Designing a minibinder against a bacterial MarR family regulator

The starting design is a 78-residue minibinder with two helices, both lying against the target, a DNA-binding transcriptional regulator of the MarR family.

Target sequence: MVDPTVVHITKRLRQIARELDIHSKHIQETYKITVPQLICLREIHEYGPISLGALTKIVFLNSSTVTGIVDRLEKRNLVRRTRVSKDRRKIHVEITEDGVEFIKNAPTPLQDTFVKRLQQLSEEEVQAILWAIERLVQLLTSDAEGIPEQPVIPVAGGETPAAKPEEPQS

Starting design: DDRFERHLRRFARHFRERLARYRRRLRRARRRMRRIIRRGGASRRDRRRYRRRRRRALRRFARDLYNILAIFVVELNQ

Here is the predicted structure of the unmutated complex.
Amino acid sequence: MVDPTVVHITKRLRQIARELDIHSKHIQETYKITVPQLICLREIHEYGPISLGALTKIVFLNSSTVTGIVDRLEKRNLVRRTRVSKDRRKIHVEITEDGVEFIKNAPTPLQDTFVKRLQQLSEEEVQAILWAIERLVQLLTSDAEGIPEQPVIPVAGGETPAAKPEEPQS
Amino acid sequence: DDRFERHLRRFARHFRERLARYRRRLRRARRRMRRIIRRGGASRRDRRRYRRRRRRALRRFARDLYNILAIFVVELNQ
Repeated sequence: MVDPTVVHITKRLRQIARELDIHSKHIQETYKITVPQLICLREIHEYGPISLGALTKIVFLNSSTVTGIVDRLEKRNLVRRTRVSKDRRKIHVEITEDGVEFIKNAPTPLQDTFVKRLQQLSEEEVQAILWAIERLVQLLTSDAEGIPEQPVIPVAGGETPAAKPEEPQS
Repeated sequence: DDRFERHLRRFARHFRERLARYRRRLRRARRRMRRIIRRGGASRRDRRRYRRRRRRALRRFARDLYNILAIFVVELNQ
């Protein structure tokens, strides 16, 4: 007999994956761009001009994938490769005007909504979510022996810096 | 599955790295505020700046977390 709690957790994990997959397919069908490509484009917009090596360090993809993505973005004229100097090894990638316009018109409502809602949670709720993610990773990767004890949910109102004293001055 | 476990371990590494950065930013903000309090207390502006630093740190981490999750799902479906 399968524990109802295990069934419930598994159902919620599948729901999360499904929501991300639905959003990914919507982006792909509507804007003809994959989510990894959109991530790279947005990071190039924020940090460019940027080398492929530096870009790889700030996205969560391997080097060959990043190179392929930049090639595809360049073919679409959303980014361009530029030489910083006569040295061919100093090639940077920067966003084009078409790329800036693409970002303005391509919504990321799921990402923006997630970030906004996470910022609205109490500190206690955020810490509980972070603990749960760490725990799930440990359970799924054979790191179970180092699993920490369940968190003590921080008392409401976490530490707030004391107000400046209103001492009278002579 | 070796492929699933490889992707999950990459997710875990990225998650732990960004969680550590987030926690460091919170510690730095807290240390800065403690210094202000020791010097004579925190003004209303000091408390607003402290809260803004904490919110900005959380915003950056939340963006990273979403991107790590989104990439993990995409890689599993390849």

On the binder's first helix, L8, F11, A12 and F15 cover the target stretch from L130 to T141. On the second, L58, A62, L65 and Y66 follow target L110 to V126, while I68 and I71 meet target F60. The structures are predictions, and every effect on binding is a computed judgment of the interface, never a measurement. Substitutions always refer to the binder.

1. Problem: What does Y66T/L69Y do to the starting design? Solution: The modelled interface deteriorates. Y66 touches target L20, L110, Q111 and F114, whereas the short threonine keeps only Q111 and F114. Y69 leans more firmly on target L20 than leucine does, but apparently cannot replace the ring at 66.

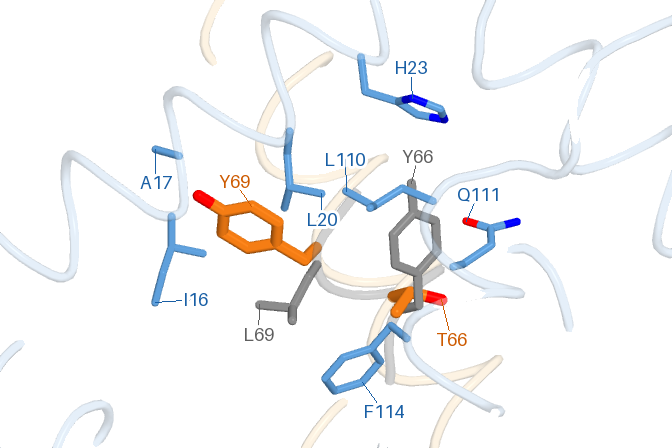
Y66T/L69Y near target L20, L110, Q111 and F114, with old side chains gray, new ones orange and target residues blue. Here and below, any dashes link polar atoms that lie close in one sampled model; the discussion ignores those that don't recur across predictions.

2. Problem: How does R18I/L69T compare with the running best? Solution: The modelled interface holds level, and the start is retained. Isoleucine rests against target F60 as arginine does, and T69 meets target L20. Both positions seem to tolerate these smaller side chains.

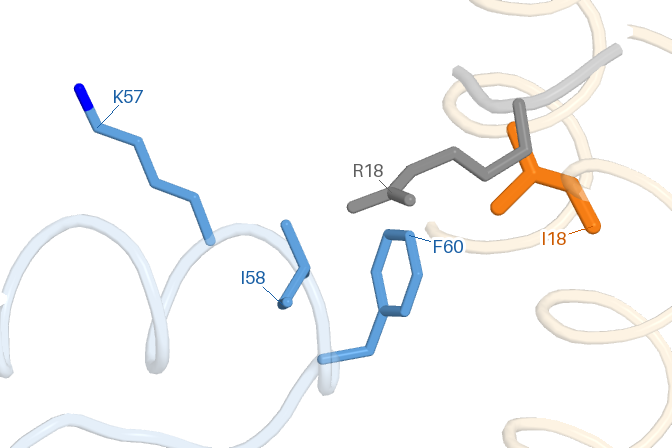
R18I beside target K57, I58 and F60.

3. Problem: What follows from H14Y/R47H/A62N? Solution: The modelled interface deteriorates sharply, and the binder can no longer be placed reliably. Beforehand, H14 touches target F60, R47 has no lasting partner, and A62 sits against target V115 and L118. A larger, polar asparagine may crowd that nonpolar spot, though its effect is not isolated.

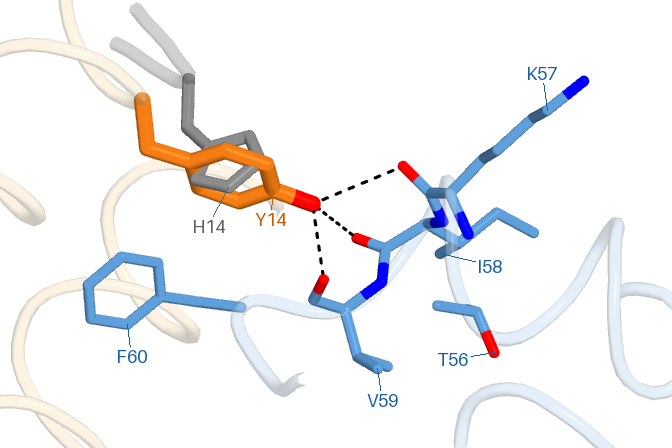
H14Y beside target residues T56 to F60.

4. Problem: What happens with R18Q/Y22P? Solution: This design's modelled interface deteriorates. Q18 still reaches target F60, but P22 loses tyrosine's light contact with target V126, Q127 and L130. The binder moves, and its F11 leaves target I133 and V137, plausibly because proline distorts the first helix.

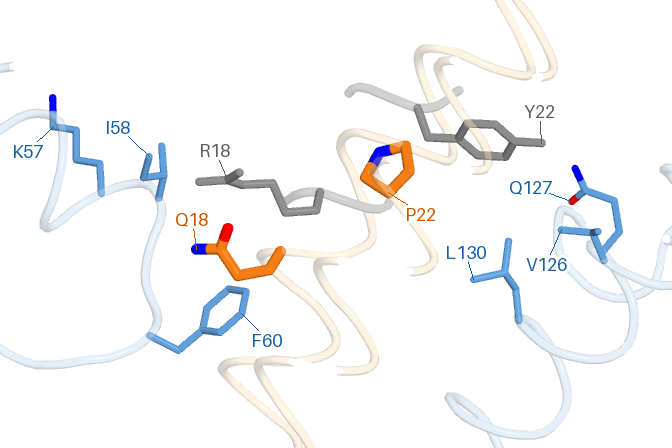
R18Q/Y22P with target F60, V126, Q127 and L130.

5. Problem: How does R18L/Y66I fare? Solution: The modelled interface deteriorates. L18 only grazes target F60, which R18 rests against. I66 gives up target L20 and L110, just as threonine does, suggesting that position 66 needs reach as well as hydrophobicity.

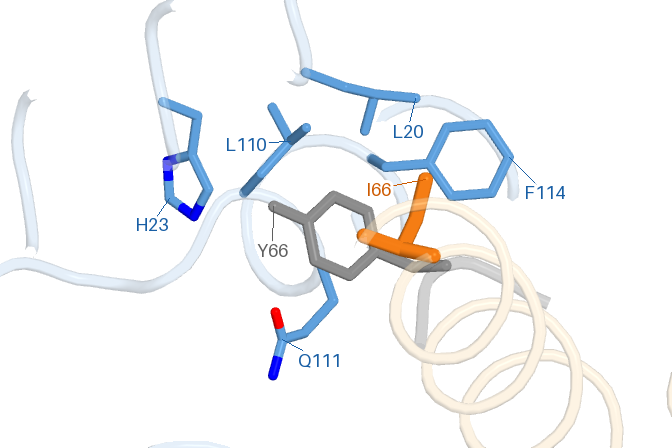
Y66I among target L20, H23, L110, Q111 and F114.

6. Problem: What is the effect of H14N/F15L/Y66F? Solution: Little changes in the modelled interface, so nothing is adopted. F66 keeps tyrosine's partners and adds target H23, and N14 stays against target F60. L15 holds target I133 but loses L130 and E134, so a gain at one site may offset a loss at another.

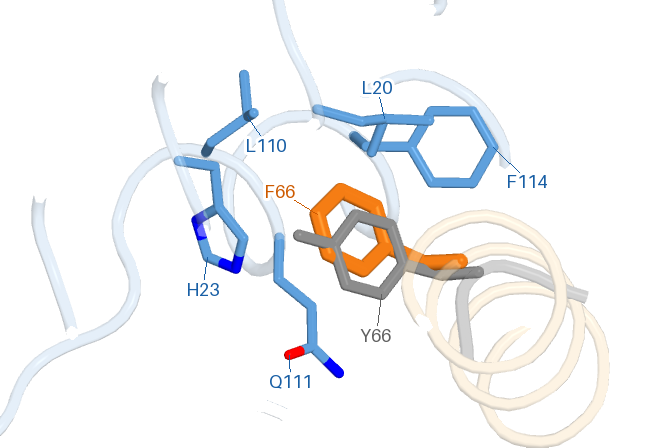
Y66F among target L20, H23, L110, Q111 and F114.

7. Problem: Where does L58E/Y66E lead? Solution: It makes the modelled interface deteriorate. E58 abandons leucine's patch of target L118, Q119 and V126. In a repositioned binder, E66 forms a salt bridge with target R42 and hydrogen bonds to T108 and the L110 backbone, but leaves L20 and F114. The polar bonds apparently cannot repay the lost nonpolar contact.

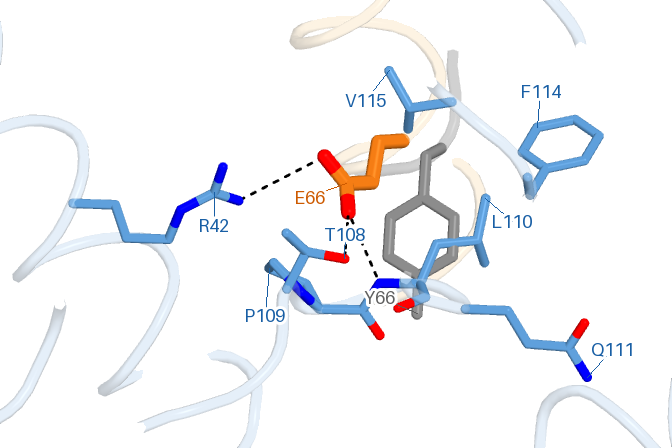
Y66E with target R42, T108, L110 and F114.

8. Problem: What about R55M/Y66F/N67S? Solution: The modelled interface stays about the same, and the start remains. M55 preserves the backbone hydrogen bond to target Q119, which needs no particular side chain, and F66 again adds target H23. The shorter S67 keeps target I39 but loses F60 and the hydrogen bond to Q111.

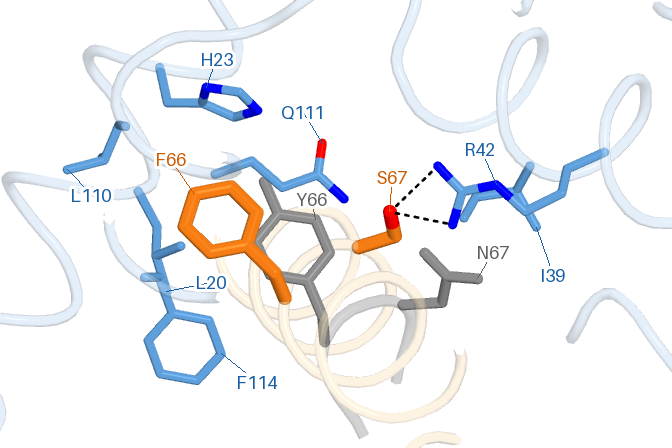
Y66F/N67S with target H23, I39, Q111 and F114.

9. Problem: What does R10K/G41Q/L58Y bring? Solution: Here the modelled interface deteriorates. K10 gains a hydrogen bond to the target F60 backbone, and loop position 41 stays clear of the target. Y58 keeps leucine's partners and bonds to the target L118 backbone, while binder A62 loses L118. The bulky ring may hold the helix away, but the contacts offer no clear explanation.

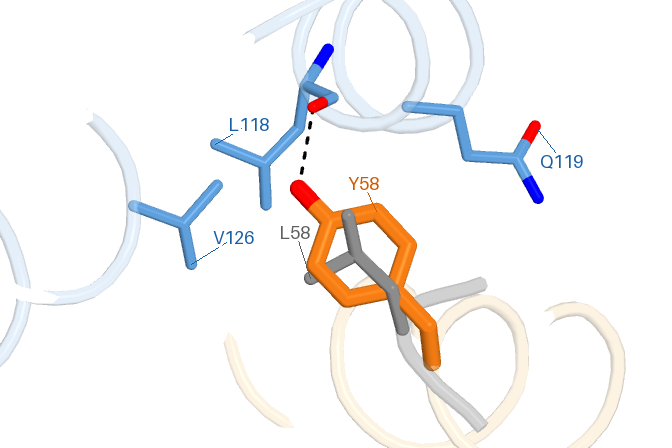
L58Y against target L118, Q119 and V126.

10. Problem: How does F61V/Y66F turn out? Solution: The modelled interface is essentially unchanged, and the design is set aside. F66 adds target H23, but valine falls short of target L130, which F61 covers. The two effects may cancel.

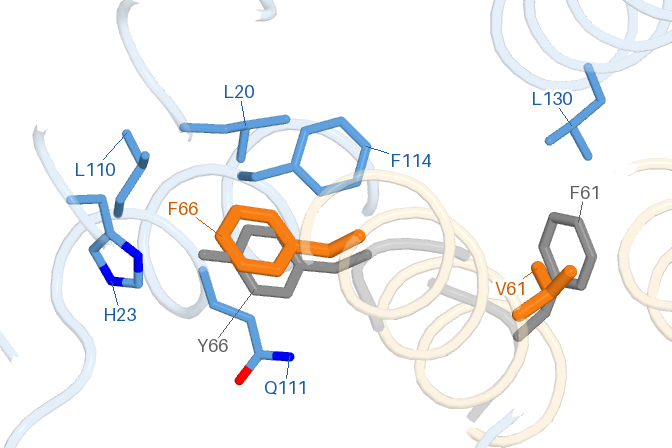
F61V/Y66F with target L130, H23, L110 and F114.

11. Problem: What comes of L8D/L58I? Solution: The modelled interface deteriorates severely. D8 keeps target T141 but loses L140, and I58 keeps target L118 and Q119 but loses V126. Binder F11 and A12 also lose nonpolar contacts. A charge beside target L140 probably fits poorly, although either substitution could be responsible.

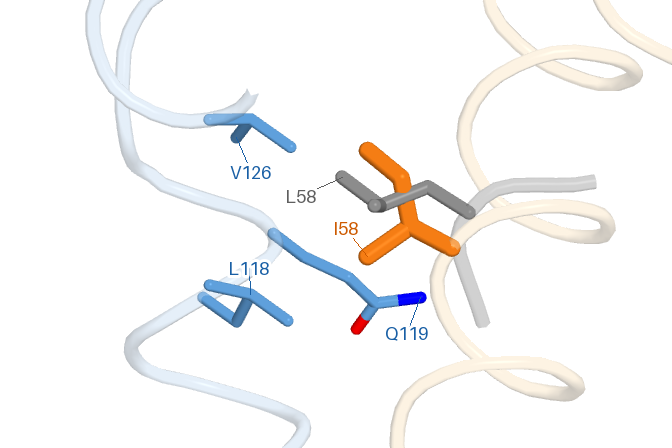
L58I against target L118, Q119 and V126.

12. Problem: What is the result of Y22M/R54Q/A62V? Solution: The modelled interface deteriorates drastically, leaving no trustworthy arrangement of the complex. The design removes a lightly engaged ring at 22 and the charge behind R54's salt bridge to target E123. Valine is nonpolar but, like asparagine, larger than alanine, hinting that space beside target V115 and L118 is tight.

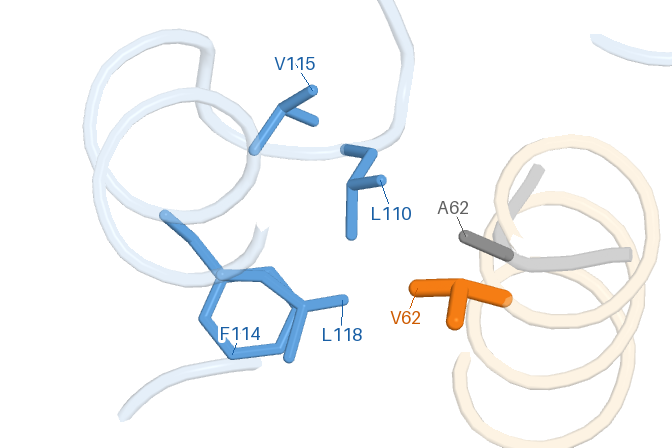
A62V near target F114, V115 and L118.

13. Problem: How does R23N/Y66F perform? Solution: The modelled interface improves, and this becomes the running best. Position 23 only brushes target Q127 before and after, while F66 adds target H23. Dropping the hydroxyl may suit this largely nonpolar pocket. Still, earlier F66 designs only draw level, so it cannot take sole credit.

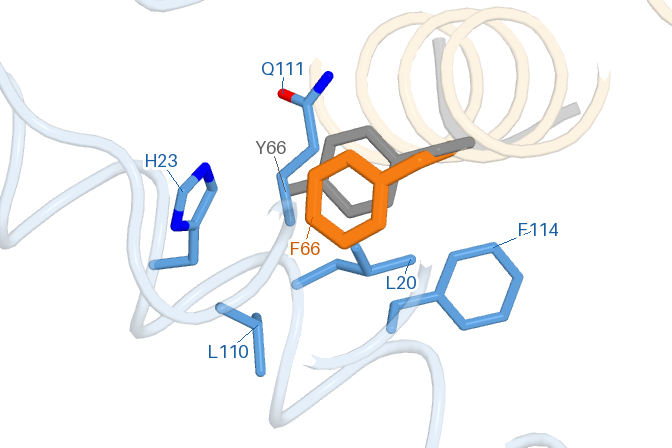
Y66F among target L20, H23, L110, Q111 and F114.

14. Problem: What does adding E5Q/A62G do? Solution: The modelled interface improves, and both substitutions carry forward. Q5 retains glutamate's hydrogen bonds to target S142, lies against T141 and adds a bond to the L140 backbone, which an amide can donate and a carboxylate cannot. G62 merely skims target V115 and L118. Its tolerance fits a cramped site, though either change may supply the gain.

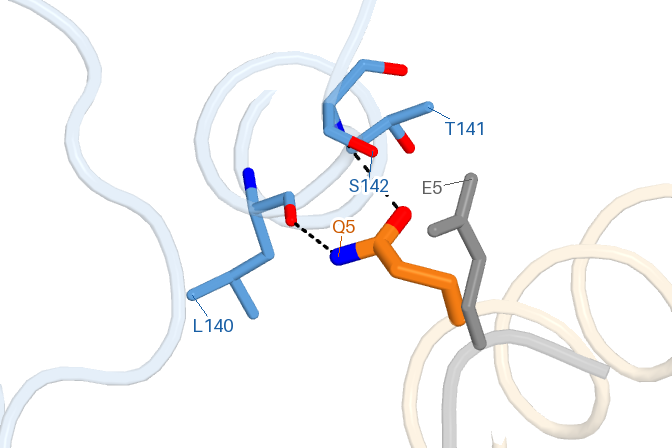
E5Q beside target L140, T141 and S142.

15. Problem: What changes with F4L/L26F? Solution: The modelled interface holds steady, and the running best stands. L4 loses a faint contact with target L140, while F26 leans more firmly on target E123 than leucine does. These peripheral adjustments seem to matter little together.

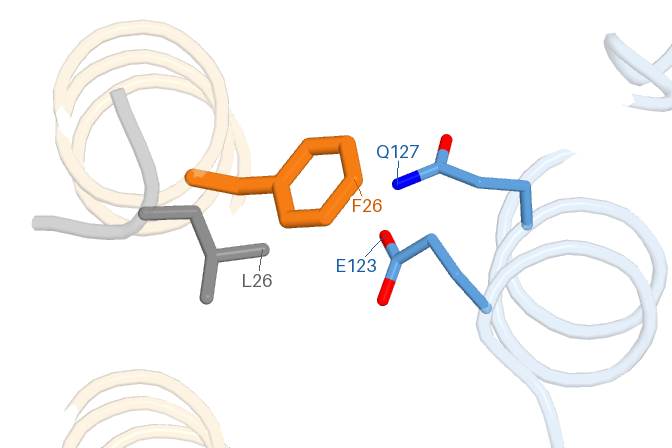
L26F near target E123 and Q127.

16. Problem: How does L8Q/R18F/R59H compare? Solution: A large deterioration of the modelled interface follows. Q8 trades nonpolar contact with target L140 for a hydrogen bond to its backbone. F18 keeps target F60 but loses arginine's bond to the K57 backbone, and H59 retains target V115 and Q119. The binder slides, and its Q5 loses backbone bonds. As with L8D, a polar residue at 8 is a plausible culprit.

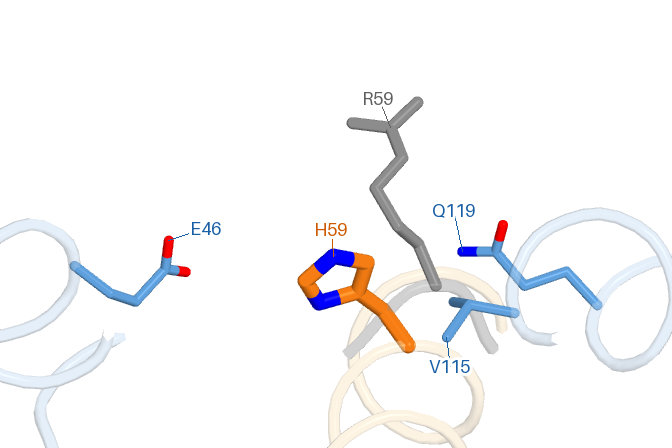
R59H near target E46, V115 and Q119.

17. Problem: What does R9H/L69S do? Solution: The modelled interface barely changes, and neither substitution is kept. H9 brushes target T141 and D143, where R9 by now has no lasting partner. S69 touches target L20 as lightly as leucine, suggesting that 69 contributes little.

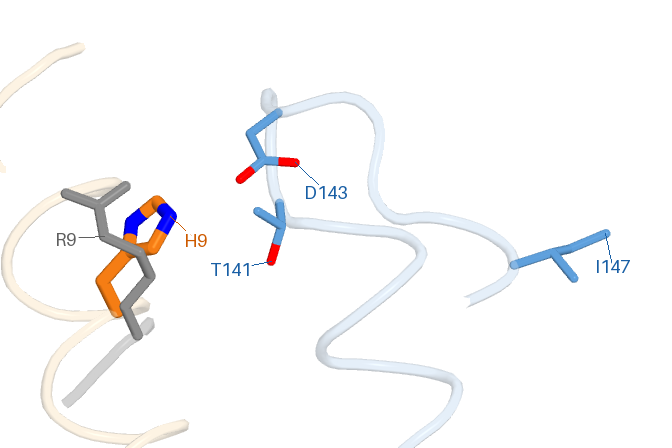
R9H near target T141, D143 and I147.

18. Problem: What follows from L19A/R39A/Y50F? Solution: The modelled interface improves, making this the running best. A19 touches target L130 as leucine does, and positions 39 and 50 stay off the target. Binder A12 regains target V137, and binder Y22 exchanges target L130 for a hydrogen bond to E123. Less bulk at 19 may let the helix settle, but the contacts do not establish the cause.

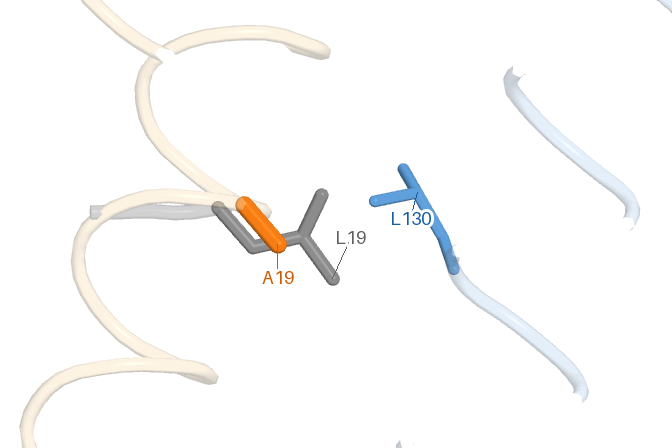
L19A beside target L130.

The best design overall carries E5Q/L19A/R23N/R39A/Y50F/A62G/Y66F. Its interface is confidently predicted and improves greatly on the modelled start.

Final design: DDRFQRHLRRFARHFRERAARYNRRLRRARRRMRRIIRAGGASRRDRRRFRRRRRRALRRFGRDLFNILAIFVVELNQ

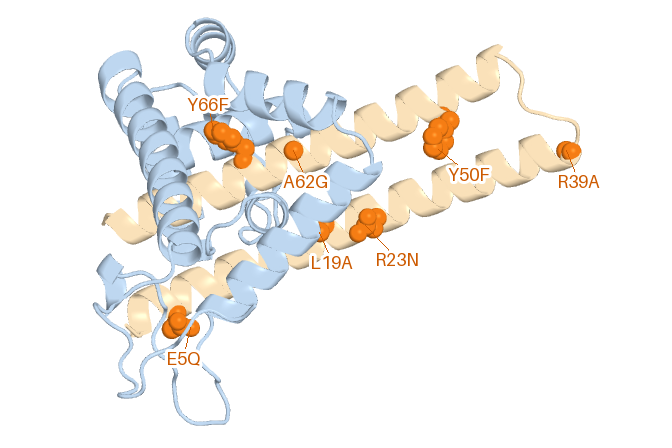
The final complex, with the target pale blue, the binder pale orange and side chains that differ from the start as orange spheres.

For this target, the predictions favor nonpolar side chains along both binder helices: leucine at 8 against target L140, leucine at 58 against target L118 and V126, and an aromatic ring at 66, preferably phenylalanine, among target L20, L110 and F114. Binder F11, F15, F61 and L65 cover the surrounding hydrophobic surface, and I68 and I71 hold target F60. Position 62 appears to need glycine or alanine, and alanine suffices at 19. At the edges, the best design pairs Q5 with the target backbone at L140 and S142, R54 with target E123, and R63 with target E43 and E46.

The predictions disfavor designs with polar residues at 8, replacements for L58, larger side chains at 62, nonaromatic residues at 66, or proline at 22. Because every substitution is tested alongside others, these preferences remain inferences.